# Designing a nanobody against a bacterial nucleoside phosphorylase

The target is a bacterial pyrimidine/purine nucleoside phosphorylase. The site spans several strands and a loop, mixing aromatic, polar and charged residues.

Target sequence: MSKKINNATIVQNANVYFDGKVNSRTVETADGEIVTLGFMQPGSYEFNTSSTELMTVLNGSMVIKRENDDDWKEFTAGTSFTVAKDSSFQVKVDTFADYSCSYS

Starting nanobody (VHH): QVQLVESGGGLVQAGGSLRLSCVVSGSSISLRLLGWYRQAPGKQRELVAAIDGDGDTKYVDSVKGRFTISKDNAKKTVYLQMNSLKPEDTADYFCNLQVPPPPRSDVWGQGTQVTVSS

The two are predicted to dock like this:
């Protein structure tokens, strides 16, 4: 069942990364929380964090490696992982990844 | 802190070659989007070449066939090999590293001057 975000403010312009292979939109929830909703095409990427992030895969899959991970870990639709603030993580996407990211 | 330091610029005669280097500290580069940009006096900064984590490259039309972007992930260095240089290639050349997501999206080097004399 798809999760809904009700009564949100949406930043109209997309965030565009990696020459268009990754995009996201910034959403402020009714509670004042910031969420980004994004999509990754097949490819290999690296992202930095300024805050602790909860990444949730909504459709597709991604394989990730955080700074302290010993090995790559796969996350499929309905699964989540955290990334510590002031860190980074690497992502490999074979088909596509549809995701939600929340910040704390 | 992520920092980029360019080198390899200088004065060269038309038809000559230069190799620019950009050393990145404070980040790995293997899965990042890296680019070379240039800015001639009185003009806007323009993309010259880019390379991504999959090794895909992109060039502005005016340099295709003459310039080659490459990188060495172990040395955290990105290169621009510039061949068959023309006076119109005269500019400050800047290295760029994309560090998504905001608030830091791009990191720039200080630039290295390339002057092509006839």
């Amino acid at each position: 069942m798809s999760k809904k975000i009700n009564n949100a403010t949406i930043v109209q312009n997309a965030n565009v990364y990696f020459d268009g292979k990754v995009n996201s939109r910034t959403v402020e929830t009714a509670d004042g929380e910031i969420v980004t909703l994004g999509f990754m095409q097949p490819g290999s990427y690296e992202f930095n964090t300024s805050s602790t992030e909860l990444m949730t895969v909504l459709n597709g899959s991604m394989v990730i490696k955080r700074e302290n991970d010993d090995d790559w870990k796969e996350f499929t639709a309905g699964t989540s992982f955290t990334v510590a603030k002031d860190s980074s993580f690497q992502v490999k996407v074979d088909t596509f990844a549809d995701y939600s990211c929340s910040y704390s | 802190q992520v920092q980029l330091v360019e080198s390899g610029g200088g004065l060269v005669q038309a038809g000559g070659s230069l190799r620019l280097s950009c050393v990145v500290s404070g980040s790995s580069i293997s899965l990042r989007l890296l680019g070379w940009y240039r800015q001639a006096p009185g003009k806007q900064r323009e993309l010259v070449a880019a390379i991504d984590g999959d090794g895909d490259t992109k060039y502005v039309d005016s340099v295709k066939g003459r310039f080659t972007i490459s990188k060495d992930n172990a040395k955290k260095t990105v290169y621009l090999q510039m061949n068959s240089l023309k006076p119109e290639d005269t500019a400050d050349y800047f290295c760029n590293l994309q560090v998504p997501p905001p608030p830091r999206s791009d990191v720039w080097g200080q630039g290295t001057q390339v002057t092509v004399s006839s």

Numbering is sequential along each chain, with no antibody scheme. Initially, the binder's CDR1 lies along the target strand around Glu46, CDR2 faces target Asp19, Lys21 and Ser44, and CDR3 covers target Tyr17, Phe18 and Phe47.

All structures and binding effects here are computed, not measured. Each candidate mutates the running best, at first the starting nanobody.

## A50H

Q: Could A50H cost the binder some of its grip?

A: No, the predicted grip tightens. Binder Ala50, in CDR2, has no lasting target contact, whereas histidine reaches target Asp19. The larger side chain probably fills unused space. A50H is carried forward.

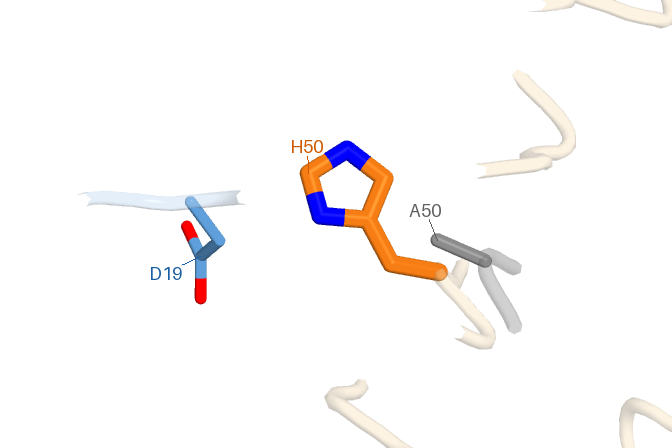
A50H beside target Asp19, with the old side chain gray, the new one orange and target residues blue. In every panel, a dashed line is a polar contact in that particular model; only those that persist from model to model count as bonds in the text.

## L31V

Q: How does L31V compare with the running best in affinity?

A: It is predicted to fall far short. In CDR1, Leu31 rests against target Tyr45 and Gln90 and shares a backbone hydrogen bond with Glu46. The variant cannot be placed reliably, perhaps because short, beta-branched valine fits poorly.

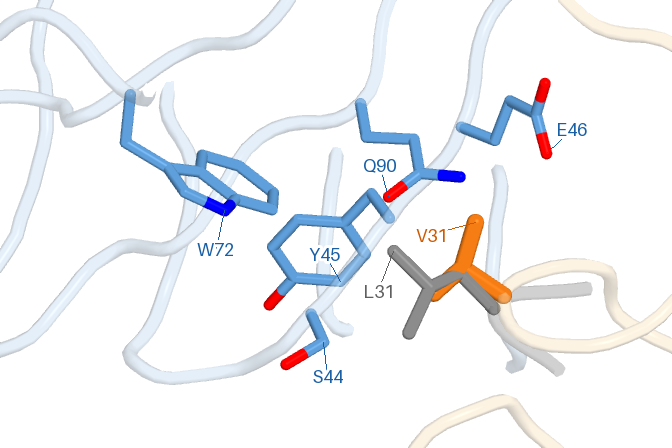
L31V with target Tyr45, Glu46 and Gln90.

## R32I

Q: Does R32I weaken binding?

A: Yes, predicted binding drops sharply. CDR1's Arg32 forms a salt bridge with target Glu46 and a hydrogen bond to Asn48. An isoleucine side chain can make neither, which may be why no dependable binding arrangement emerges.

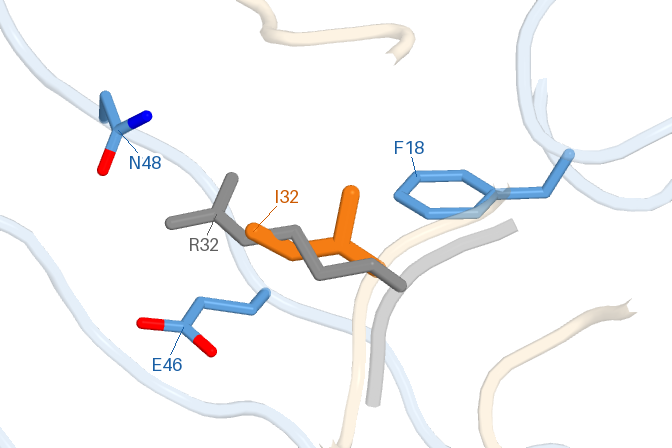
R32I with target Phe18, Glu46 and Asn48.

## R32S

Q: Is R32S bad news for binding?

A: Yes, the prediction is very bad news, and the binder's position becomes uncertain. Serine is polar, but presumably too short to replace arginine against target Glu46 and Asn48, and it brings no charge.

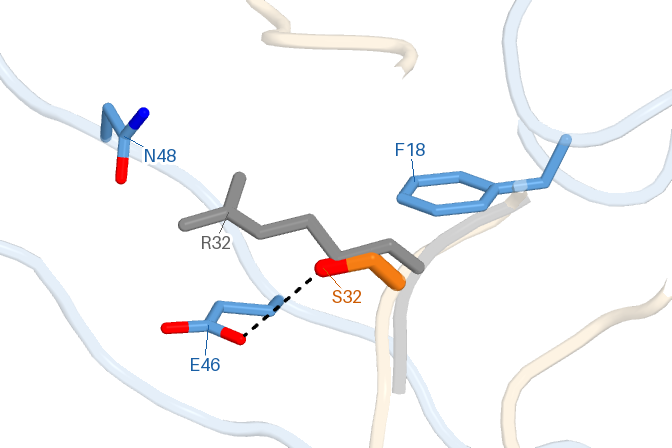
R32S with target Phe18, Glu46 and Asn48.

## L33P

Q: Does binding survive L33P intact?

A: No, computed binding weakens greatly, with no convincing complex. CDR1's Leu33 makes a hydrophobic contact with target Phe18. Proline has less reach and restricts the backbone, so it may disturb both that contact and the loop.

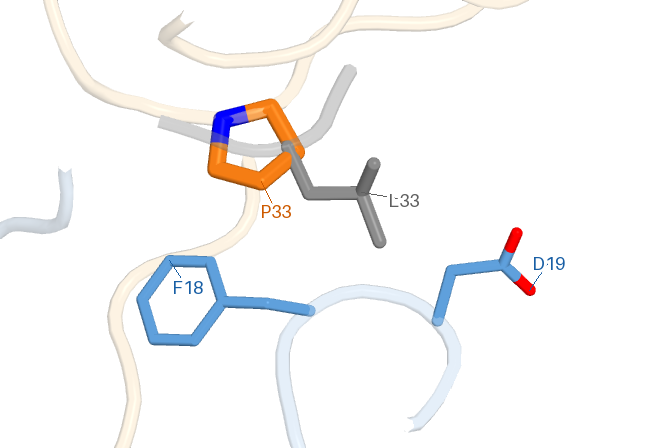
L33P near target Phe18 and Asp19.

## D54Y

Q: Could D54Y loosen the binder's grip?

A: Yes, the modelled grip loosens greatly. CDR2's Asp54 nestles against target Gly43 and Ser44, hydrogen-bonding to the serine's backbone and side chain. Tyrosine may be too bulky here, though the variant's placement is too uncertain to tell.

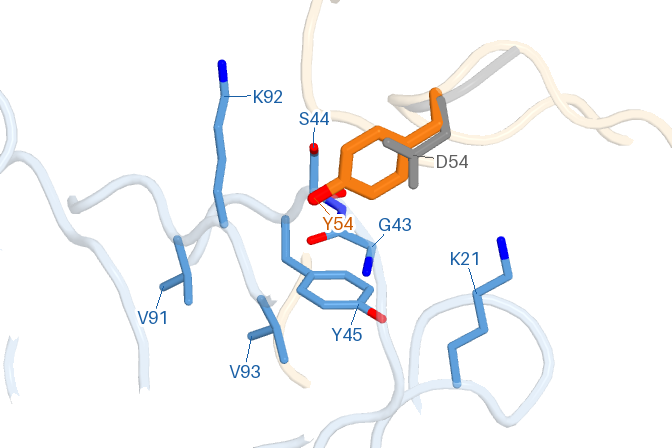
D54Y superimposed on the earlier design's pose, near target Lys21, Gly43 and Ser44.

## Q98L

Q: How does Q98L measure up to the running best?

A: Its predicted affinity falls far short, and its orientation is unresolved. CDR3's Gln98 leans on target Tyr17 and hydrogen-bonds to the backbone of Phe18. Leucine's side chain cannot make that bond and may sit badly beside polar backbone atoms.

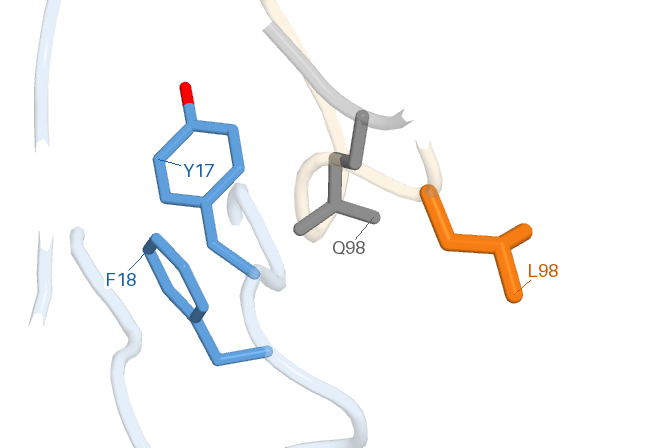
Q98L superimposed on the earlier design's pose, near target Tyr17 and Phe18.

## R32Q

Q: Does R32Q weaken binding?

A: Yes, by a large predicted margin. Glutamine only grazes target Glu46, without arginine's salt bridge or bond to Asn48. Binder Leu31 trades its backbone bond to Glu46 for simple packing, and binder Gln98 leaves target Tyr17. Arginine thus seems to help position other parts of the interface.

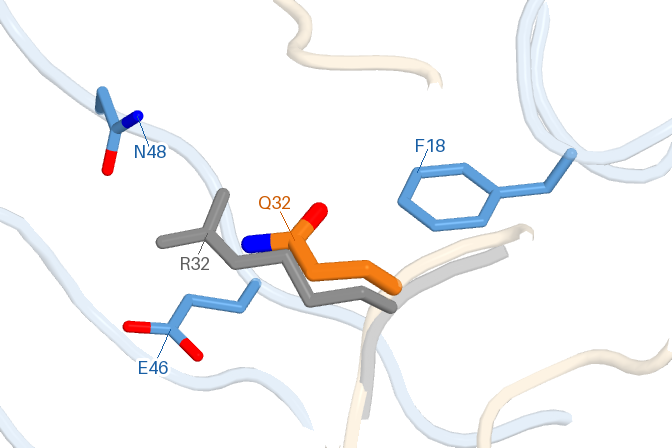
R32Q with target Phe18, Glu46 and Asn48.

## D54S

Q: Is D54S bad news for the binder?

A: Yes, binding is expected to weaken. Serine hardly reaches target Gly43 and Ser44, and aspartate's hydrogen bonds disappear. A polar group apparently needs enough length to be useful here.

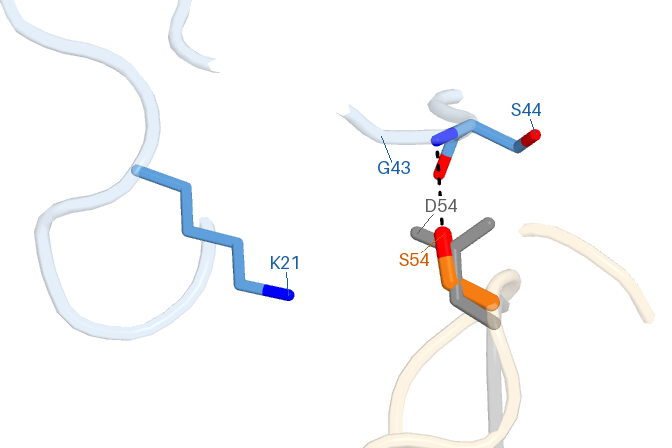
D54S with target Lys21, Gly43 and Ser44.

## L31D

Q: Does binding come through L31D intact?

A: No, it is predicted to be far weaker, with no trustworthy fit. Where leucine lies against target Tyr45 and Gln90, aspartate would bring a charge that is costly to bury and might repel target Glu46.

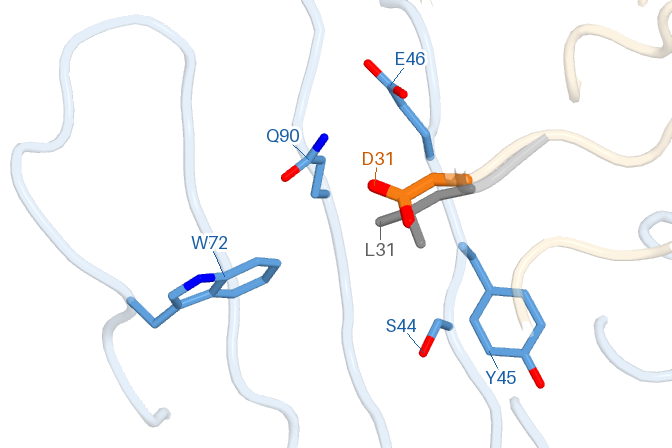
L31D superimposed on the earlier design's pose, near target Tyr45, Glu46 and Gln90.

## L31F

Q: Could L31F cost the binder some grip?

A: No, the computed grip tightens. Phenylalanine keeps leucine's contacts with target Tyr45 and Gln90 and the backbone bond to Glu46, while extending the packing to Ser44, Glu46, Trp72 and Lys92. The broad ring appears to cover this patch better, outweighing a lost contact between binder Pro101 and target Phe47. L31F joins A50H in the running best.

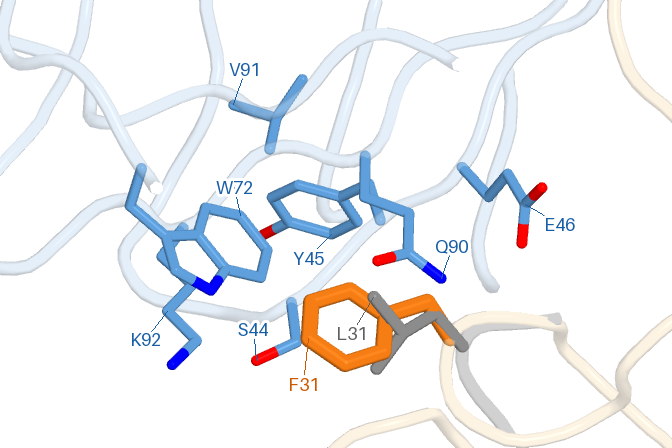
L31F amid target Ser44, Tyr45, Glu46, Trp72, Gln90 and Lys92.

## F31I

Q: How does F31I compare with the running best?

A: It falls far short in predicted affinity. Without the ring spanning target Tyr45, Trp72 and Lys92, no reliable arrangement appears. Since leucine is tolerated while isoleucine and valine fare badly, branching next to the backbone is a likely problem. Hydrophobicity alone seems insufficient.

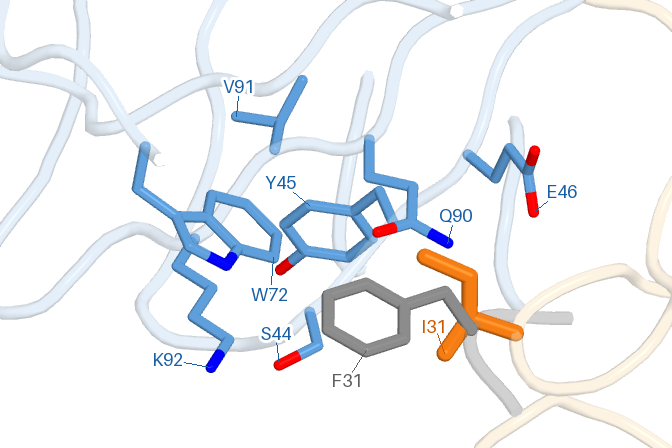
F31I amid target Tyr45, Glu46, Trp72, Gln90 and Lys92.

## P102N

Q: Does P102N weaken binding?

A: No, it strengthens predicted binding. CDR3's Pro102 touches target Tyr17, whereas asparagine has no persistent partner on the target. Binder Asp54 gains a salt bridge to target Lys21, while binder Ser28 and Gln98 lose their hydrogen bonds to target Glu46 and Phe18, respectively. These contacts do not clearly explain the gain. P102N is carried forward with A50H and L31F.

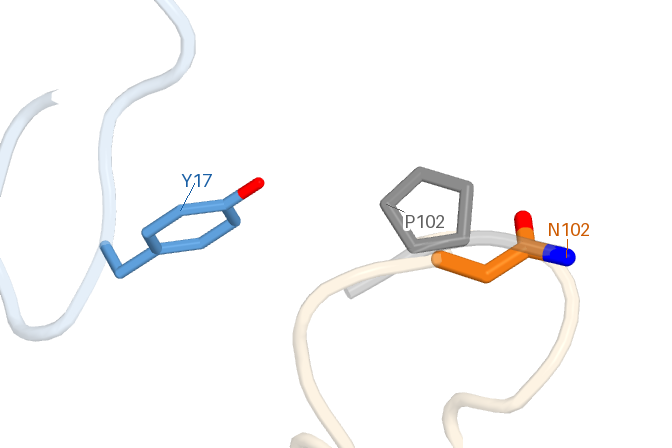
P102N beside target Tyr17.

## L33P on L31F/A50H/P102N

Q: Is L33P bad news in this background?

A: Yes, modelled binding is far weaker. Proline still touches target Phe18, as leucine does, and binder Ser28 regains its bond to target Glu46, but binder His50 loses target Asp19. The cost may lie in backbone strain rather than in losing the local contact.

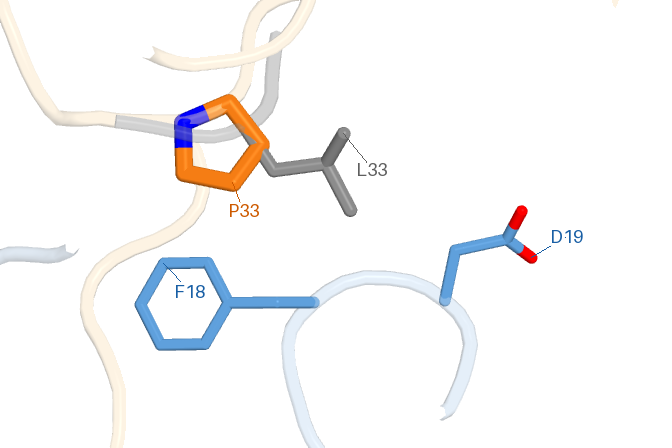
L33P beside target Phe18 and Asp19.

## R32H

Q: Does binding survive R32H intact?

A: No, it is predicted to weaken greatly. Histidine still lies against target Glu46, but arginine's salt bridge and its bond to Asn48 are gone. Packing by a shorter, mostly neutral side chain seems a poor substitute.

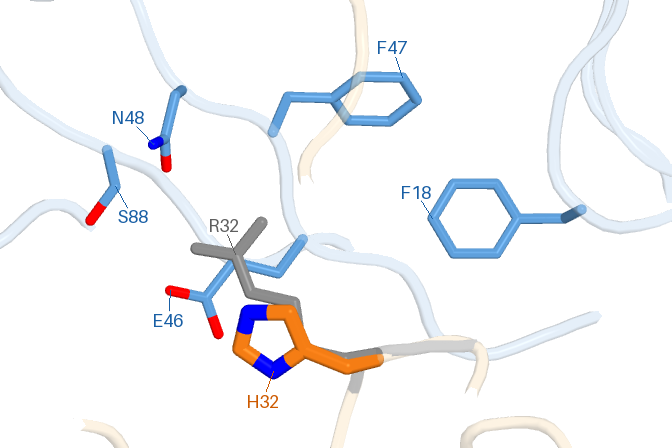
R32H with target Glu46, Phe47 and Asn48.

## R32S on L31F/A50H/P102N

Q: Could R32S cost this running best some grip?

A: Yes, a great deal of its predicted grip. Serine keeps none of arginine's target contacts. Binder Phe31 loses its backbone bond to target Glu46, and binder Asp54 its salt bridge to target Lys21. In CDR3, Gln98 regains its bond to target Phe18, and Pro101 swaps packing for a backbone hydrogen bond to target Tyr17, apparently too little to compensate.

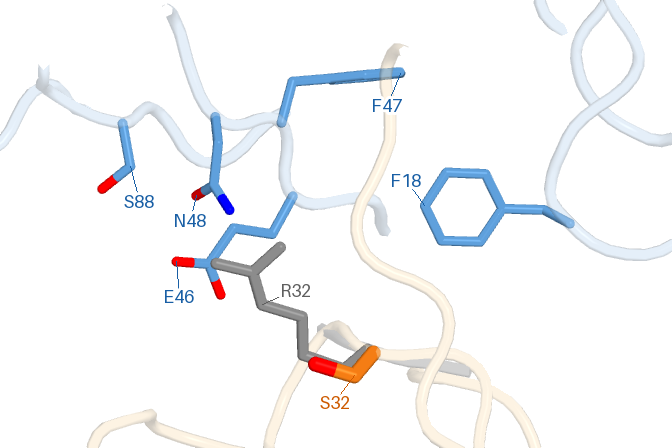
R32S with target Glu46, Phe47 and Asn48.

## D54E

Q: How does D54E compare with the running best in affinity?

A: The two match closely in prediction. Glutamate keeps aspartate's contact with target Gly43 and hydrogen bonds to Ser44, while losing the Ser44 packing and Lys21 salt bridge. Set beside D54S, this suggests that the hydrogen bonds matter most. The running best retains Asp54.

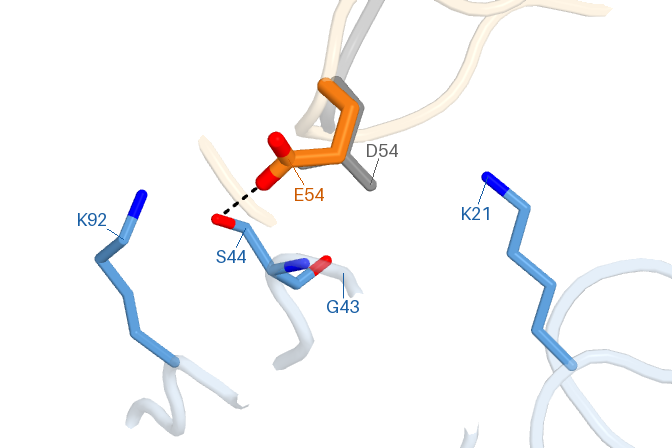
D54E with target Lys21, Gly43 and Ser44.

## P100V

Q: Does P100V weaken binding?

A: Yes, it is predicted to. CDR3's Pro100 nests among target Tyr17, Phe18 and Phe47 and shares a backbone hydrogen bond with Asn48. Valine merely rests against Asn48. Binder Gln98 regains its bond to target Phe18, while binder Asp54 loses packing with target Ser44. Proline's rigid ring probably suits the aromatic cluster and aligns the backbone.

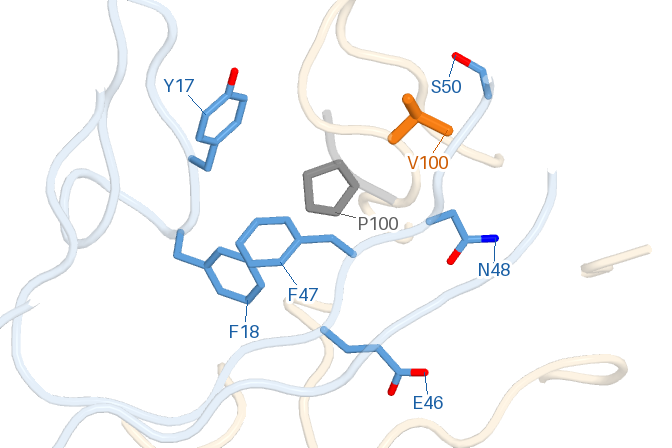
P100V with target Tyr17, Phe18, Phe47 and Asn48.

## What this target wants from a binder

The overall best is L31F/A50H/P102N, predicted to bind far better than the start, with a confidently modelled interface.

Final sequence: QVQLVESGGGLVQAGGSLRLSCVVSGSSISFRLLGWYRQAPGKQRELVAHIDGDGDTKYVDSVKGRFTISKDNAKKTVYLQMNSLKPEDTADYFCNLQVPPNPRSDVWGQGTQVTVSS

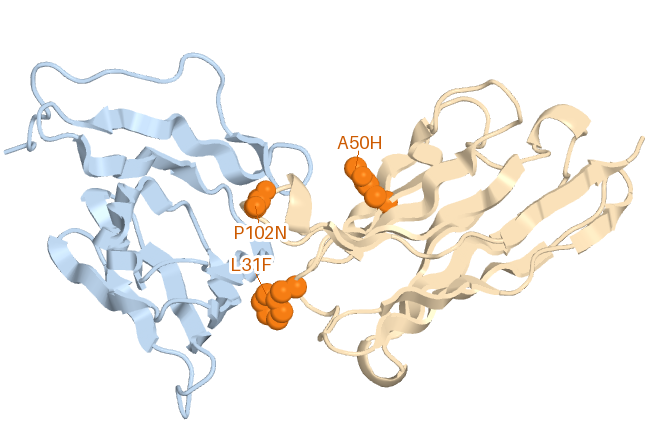
The final complex, with the target pale blue, the binder pale orange and the L31F/A50H/P102N side chains as orange spheres.

In the binder's CDR1, the predictions favor phenylalanine at 31 to cover the target patch around Tyr45 and Trp72, arginine at 32 to reach target Glu46 and Asn48, and leucine at 33 against target Phe18.

In CDR2, they favor histidine at 50 against target Asp19, and aspartate or glutamate at 54 to hydrogen-bond with target Ser44. Binder Asp52 and Asp56 pair with target Lys21, and binder Lys58 with target Asp19, though no candidate tests them.

In CDR3, they favor proline at 100 against the target's aromatic cluster, glutamine over leucine at 98 and, for unclear reasons, asparagine over proline at 102.

They disfavor beta-branched or acidic residues at binder position 31, shorter replacements for Arg32, proline at 33, serine or tyrosine at 54, and valine at 100.